# Mutating a minibinder against a bacterial COQ10 START domain protein

The binder covers a target surface made of neighbouring strands, a leucine-bearing loop, a tryptophan-bearing loop and part of a helix. The target is a bacterial coenzyme Q-binding protein COQ10 START domain-containing protein, and the 85-residue binder meets it mainly through its own third helix.

Target sequence: MVQRLDNCISLRRQDGGILAEMTVQAGLERTWRVLTSFEEMEAHLSGLKRSRILKRNGNHQLVEQTATVGTSLLPLTFKLVMEVVEERPFLYFNQRLGSFTSFSGHWWVDPESGGNGTRIHYYLEASLARGWKGRPFEYHLRGMILQNLQELALWIDNGGI

Starting binder: NALLPVEKILKPHLKVLKKAISKIIKEDGKNEDKVGDAVDEVADKLIKDLGAKDKKAQELIQDLVYGIWFQEFADFNYDRQKENQ

Folding the sequences together gives this model.
Amino acid sequence: MVQRLDNCISLRRQDGGILAEMTVQAGLERTWRVLTSFEEMEAHLSGLKRSRILKRNGNHQLVEQTATVGTSLLPLTFKLVMEVVEERPFLYFNQRLGSFTSFSGHWWVDPESGGNGTRIHYYLEASLARGWKGRPFEYHLRGMILQNLQELALWIDNGGI
Amino acid sequence: NALLPVEKILKPHLKVLKKAISKIIKEDGKNEDKVGDAVDEVADKLIKDLGAKDKKAQELIQDLVYGIWFQEFADFNYDRQKENQ
Repeated sequence: MVQRLDNCISLRRQDGGILAEMTVQAGLERTWRVLTSFEEMEAHLSGLKRSRILKRNGNHQLVEQTATVGTSLLPLTFKLVMEVVEERPFLYFNQRLGSFTSFSGHWWVDPESGGNGTRIHYYLEASLARGWKGRPFEYHLRGMILQNLQELALWIDNGGI
Repeated sequence: NALLPVEKILKPHLKVLKKAISKIIKEDGKNEDKVGDAVDEVADKLIKDLGAKDKKAQELIQDLVYGIWFQEFADFNYDRQKENQ
């Protein structure tokens, strides 16, 4: 049987940010474990060069990440330290120090309707520089989100953690 | 990891462009509109200086210049926030 490889990834603008949604073929428990396995992410997300938990106190974490995107001619590097709060099924994050002017949002998960999979939602509000005259930051941000979600979905659907 | 032909032409300009854009951000970084105007002028001048008439070549030059802008601004933000810690 040939199985579909389409995770139905969608991105749209909402409330000054970007809302992304996709479906993965894992249950809620394993999907949540993958989404909260920050240190394992750097082995599976090609644009994530560093992802480390600096501090953990209950459901609060301080997570350091270094991300790259772009070509060999112009690799772009973004660094951030995020405060992360786990309130399952929600995962909140907010940049405490980093490359962005602001970077905050949340993930959340729920069961896929009519199946055994999980629906993943990701909301991001981020700014770095004002977009004007044709090449807004949002355009590049959408590309980064799409690539990360495609690789995350592949990781989860190939058995993840 | 082979560069596109246009990227080979652009590679010698990277260091000079990074310095020019970094200086623009350092001097006027709190005025994003002024920085954006100055960066647009850098892109327009490079397109003219290289004689890039093909739309795809122009877009690659713009992507390079704006990408350098985003990186230098990201570094500027990180350095400022780190100094305030």

Every structure and every effect on binding here is predicted by a model, not measured. Each design is built on the best so far, called the reference, and compared with it. Residues belong to the binder unless marked as the target's.

## The binder's N-terminus and the target's strands

With glycine in place of Leu3, predicted affinity holds about level. This loop leucine only grazes target Ser72, and glycine makes no lasting contact, so there seems little to lose. The starting binder remains the reference.

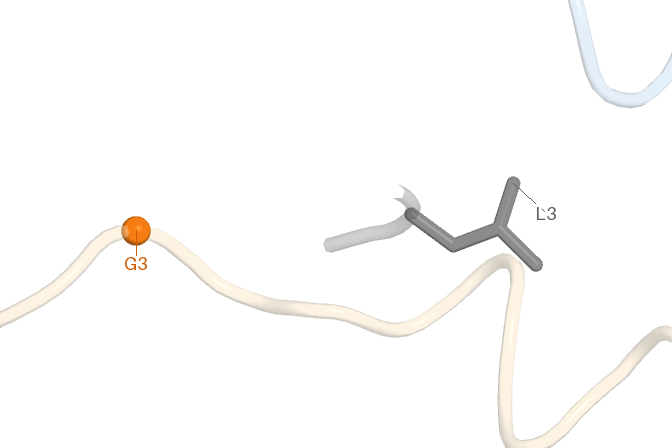
Glycine in place of Leu3, with the old binder overlaid on the new pose (old side chain gray, new orange; target residues, blue elsewhere, are too distant to draw). Here and below, any dashes link polar atoms that lie close in one sampled model; the discussion ignores those that don't recur across predictions.

Per the model, tyrosine in place of Gln71 probably lowers affinity sharply. Gln71, on helix 3, rests against target Leu76 and Thr77 and hydrogen-bonds to the latter's backbone. A rigid ring may not fit there, but the mutant's pose is too uncertain to tell.

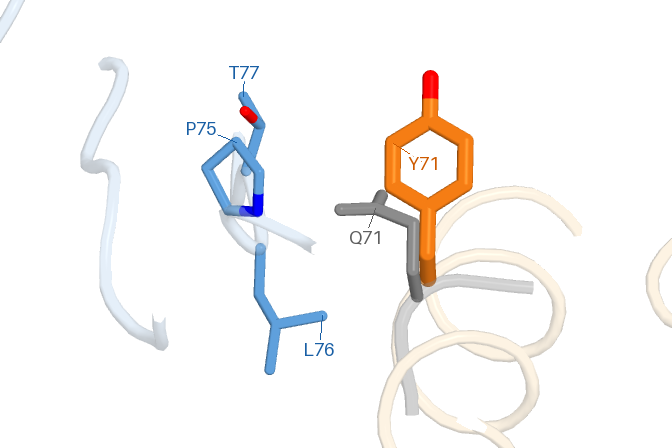
Tyrosine in place of Gln71, with target Pro75, Leu76 and Thr77.

The predicted effect of tryptophan in place of Glu7 and serine in place of Asn77 is reduced engagement. On helix 1, either residue at position 7 lies against target Leu73. Serine seems too short to keep the hydrogen bonds from Asn77 to target Thr101 and the target's Ser99 backbone. Asp63 also loses its salt bridge to target Arg135.

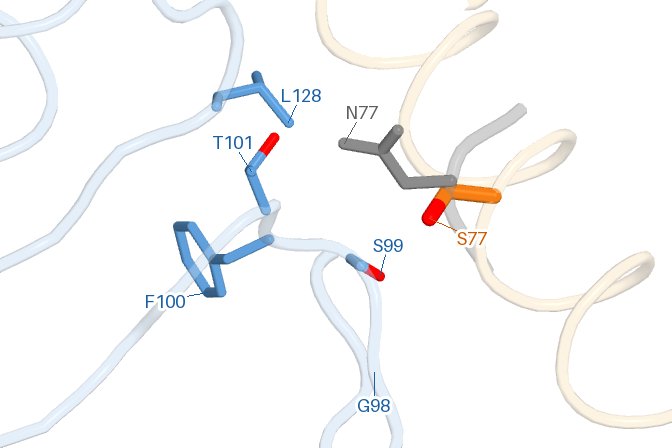
Serine in place of Asn77, with target Gly98 to Thr101 and Leu128.

Consider glutamine in place of Glu59 and phenylalanine in place of Gln81, both on helix 3. They are predicted to hurt binding badly. Position 59 gives up only a faint contact with target Arg135. Phenylalanine leans on target Leu97 but cannot replace glutamine's hydrogen bonds to the target backbone at Gly98 and Phe100, a plausible though unisolated cause.

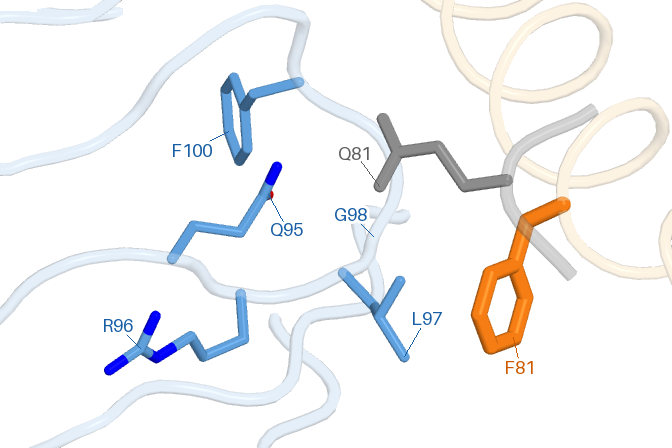
Phenylalanine in place of Gln81, with target Gln95 to Gly98 and Phe100.

With methionine in place of Asp37 and glutamate in place of Gln71, predicted affinity falls steeply. Position 37, on helix 2, goes from no stable contact to brushing target Arg130. Glu71 loses the hydrogen bond to the backbone of target Thr77, perhaps because a carboxylate, unlike an amide, cannot donate one.

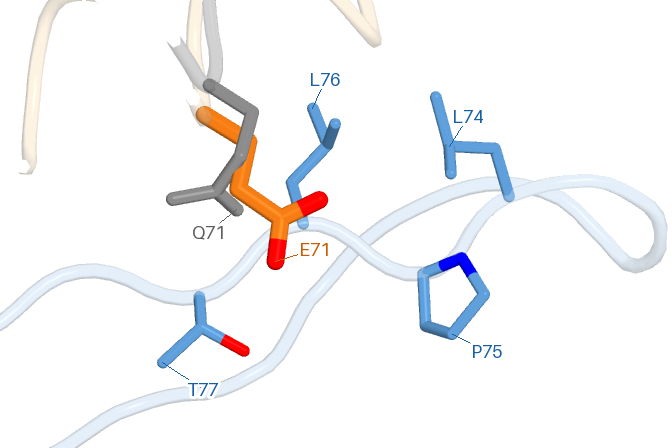
Glutamate in place of Gln71, with target Leu74 to Thr77.

The model suggests that leucine in place of Asp40 and threonine in place of Tyr78 lower affinity. On helix 2, position 40 loses contact with target Trp132 and Lys133. Threonine hydrogen-bonds to the backbone of target Gly98 but lacks the ring that covers target Lys79, Leu97 and Gly98. Either loss could matter.

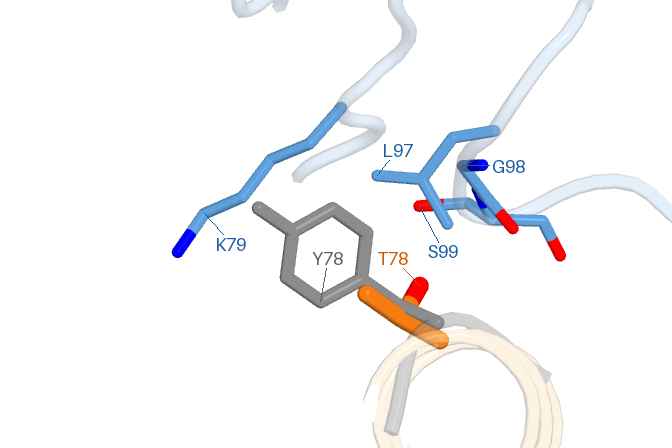
Threonine in place of Tyr78, with target Lys79 and Leu97 to Ser99.

The effect of arginine in place of Gln81 is weaker modelled engagement than the reference. Arginine keeps the backbone hydrogen bonds and adds packing against target Thr101. However, Asn77 loses its bond to that threonine and Asp63 its salt bridge, so the longer, charged side chain may unsettle other contacts.

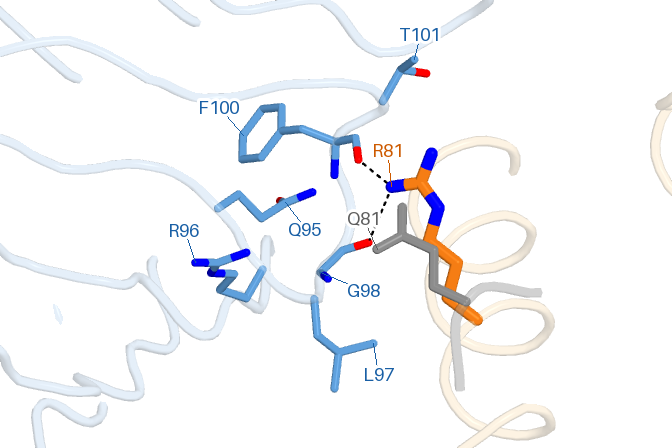
Arginine in place of Gln81, with target Gly98, Phe100 and Thr101.

Take asparagine in place of Ala74 and aspartate in place of Gln81. They are expected to hurt binding severely. Ala74 nestles among target Phe78, Ser99 and Leu128, whereas asparagine keeps only the serine contact. Asp81 loses the backbone hydrogen bonds, and the pose shifts. Both a polar group in a tight hydrophobic site and a missing donor could contribute.

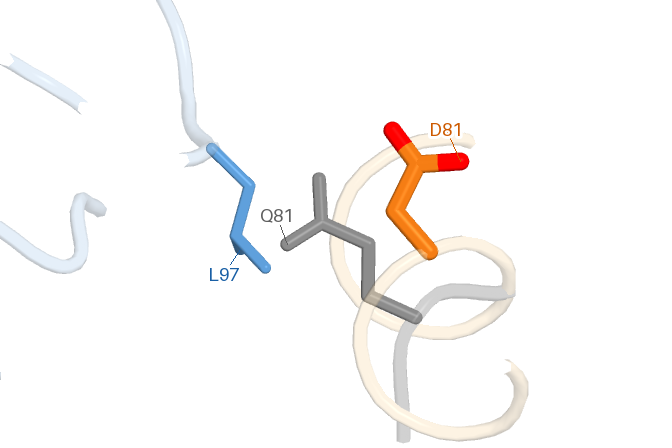
Aspartate in place of Gln81, with target Leu97 and the old binder overlaid on the new pose.

## The hydrophobic middle of helix 3

With arginine in place of Lys11 and methionine in place of Leu64, computed affinity holds. Neither residue at position 11, on helix 1, touches the target steadily. Position 64 trades packing against target Leu73 for a light touch on target Leu74, apparently at little cost. The reference is still the starting binder.

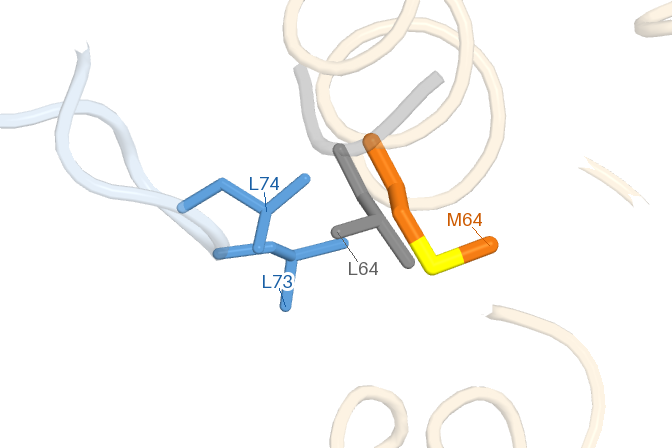
Methionine in place of Leu64, with target Leu73 and Leu74.

Per the model, valine in place of Phe70 probably boosts affinity. Valine keeps the contacts with target Leu128 and Phe137 and exchanges target His140 for Phe78. A compact, branched side chain may sit better in this hydrophobic patch, outweighing the loss of the Asp63 salt bridge. This design becomes the reference.

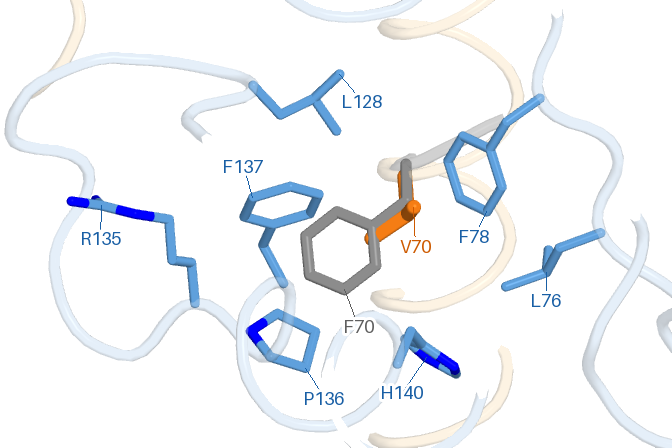
Valine in place of Phe70, with target Phe78, Leu128, Phe137 and His140.

The predicted effect of valine in place of Ile68 and leucine in place of Phe73 is improved engagement. Position 68 stays against target Leu74. Binder position 73 keeps target Leu128 and swaps target Ala129 for Trp132, whose broad ring may suit leucine. Asp40 gains a salt bridge to target Arg135, and Gln81 a hydrogen bond to target Gln95. The credit cannot be divided, and both mutations carry forward.

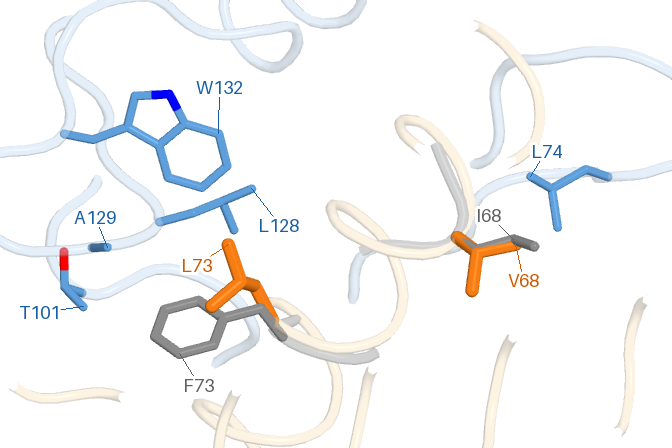
Leucine in place of Phe73 and valine in place of Ile68, with target Leu74, Leu128 and Trp132.

Consider tryptophan in place of Ala74 and phenylalanine in place of Gln85. They hurt predicted binding greatly. Alanine now touches target Phe78 and Ser99, while tryptophan also reaches target Val69, Leu76, Thr77, Phe100 and Leu128. Contacts on helices 1 and 2 disappear, suggesting that the ring acts as a wedge. The terminal position 85 loses only a glancing contact with target Leu97.

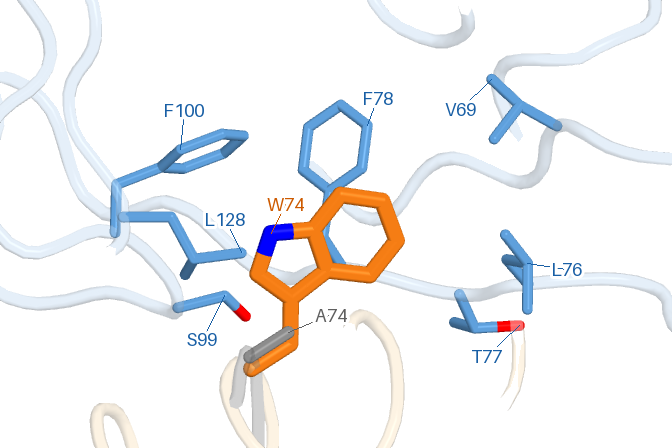
Tryptophan in place of Ala74, with target Val69, Phe78, Ser99 and Leu128.

With leucine in place of Gly67, predicted affinity is about unchanged. Glycine scarcely reaches target Leu74 and Leu76, while leucine lies against both and against target His140. The loss of the Asp40 salt bridge may offset this packing, though the contacts do not settle it. Glycine stays.

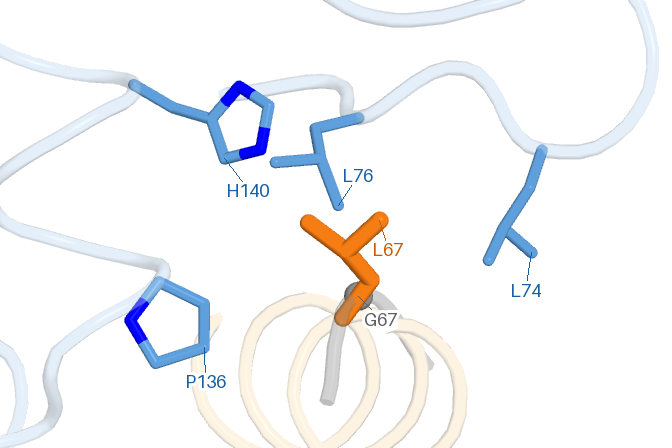
Leucine in place of Gly67, with target Leu74, Leu76, Pro136 and His140.

## Around target Gly98 and Trp132

According to the model, asparagine in place of both Tyr78 and Gln81 probably lowers affinity a great deal. Asn78 retains target Gly98 but loses target Lys79 and Leu97. Asn81 touches target Leu97 and keeps the bond to target Gly98, losing those to target Gln95 and Phe100. Removing the tyrosine ring again accompanies a decline, though never on its own.

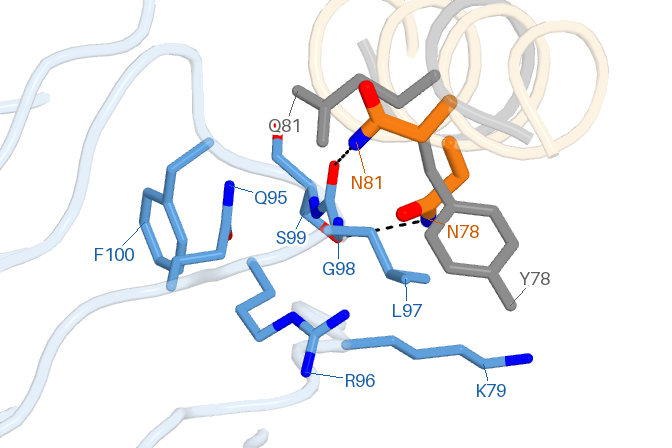
Asparagine in place of Tyr78 and Gln81, with target Lys79 and Gln95 to Phe100.

The modelled effect of isoleucine in place of Glu32 and glutamine in place of Gly36, both on helix 2, is better engagement. Glu32 touches target Gly131 and bonds to the backbone of target Trp132, while Gly36 grazes target Arg135. Now Ile32 packs against that tryptophan and Gln36 hydrogen-bonds to it, which may suit its mixed hydrophobic and polar character. The Asp40 salt bridge is lost, yet the pair joins the reference.

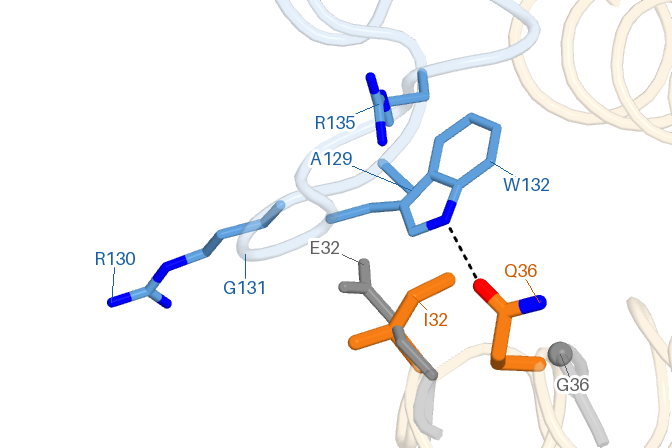
Isoleucine in place of Glu32 and glutamine in place of Gly36, with target Ala129 to Trp132 and Arg135.

Take glutamine in place of Lys18 and serine in place of Gln81. They hardly change predicted binding and are not kept. Position 18, on helix 1, loses a faint contact with target Leu74. Serine touches target Leu97 and keeps only the hydrogen bond to target Gly98, so glutamine's other bonds appear dispensable here.

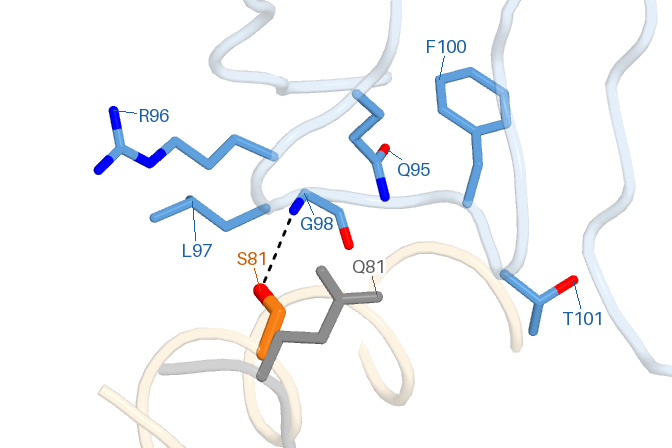
Serine in place of Gln81, with target Gln95 to Gly98, Phe100 and Thr101.

With alanine in place of Val70 and serine in place of Gln81, computed affinity decreases. Valine packs among target Phe78, Leu128, Pro136 and Phe137, whereas alanine merely skims target Leu128 and Trp132. Serine repeats the contacts tolerated in the previous design, so an underfilled patch at position 70 is the likelier cause.

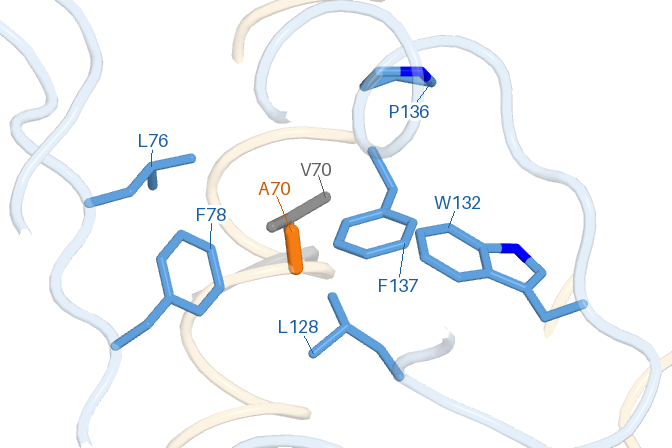
Alanine in place of Val70, with target Phe78, Leu128, Trp132, Pro136 and Phe137.

Per the model, serine in place of both Gln81 and Gln85 probably leaves affinity much the same. Ser81 again touches target Leu97 and keeps only the bond to target Gly98. Either residue at position 85 just brushes that leucine, suggesting that the terminus contributes little. The reference stands.

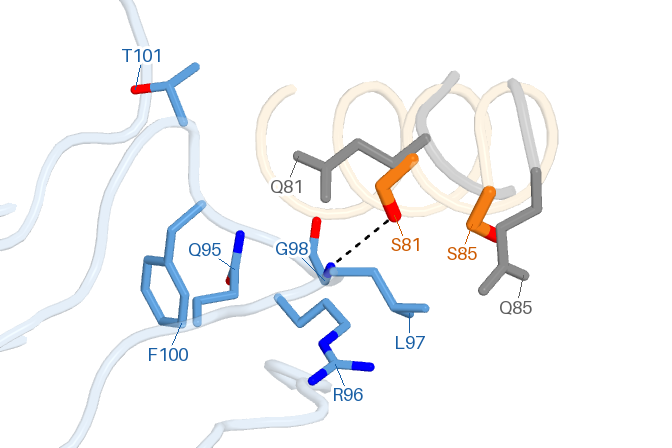
Serine in place of Gln81 and Gln85, with target Gln95 to Gly98, Phe100 and Thr101.

## The whole interface

The best design carries Ile32, Gln36, Val68, Val70 and Leu73. It is predicted to bind far better than the starting binder, with a confidently modelled interface.

Final binder: NALLPVEKILKPHLKVLKKAISKIIKEDGKNIDKVQDAVDEVADKLIKDLGAKDKKAQELIQDLVYGVWVQELADFNYDRQKENQ

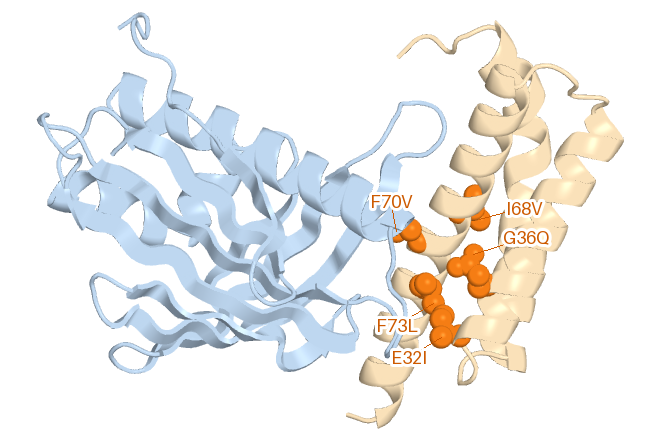
The final complex, with the target pale blue, the binder pale orange and side chains that differ from the start as orange spheres.

The predictions favor modestly sized hydrophobic side chains along helix 3. Valine at 70 suits the patch around target Phe78, Leu128 and Phe137 better than phenylalanine and, apparently, alanine. Valine at 68 meets target Leu74, while leucine at 73, isoleucine at 32 and glutamine at 36 gather around target Trp132, although the evidence for these comes from paired mutations.

Along the target's strands, the predictions favor backbone hydrogen bonds from the amides of Gln71 and Asn77, a small residue at 74 and the ring of Tyr78. Position 81 accepts glutamine or serine. They disfavor tyrosine at 71 and arginine at 81. On paired evidence, they also argue against glutamate at 71, larger residues at 74, shorter ones at 77 or 78, and phenylalanine or aspartate at 81. Close fit appears to matter more to predicted binding than added contact.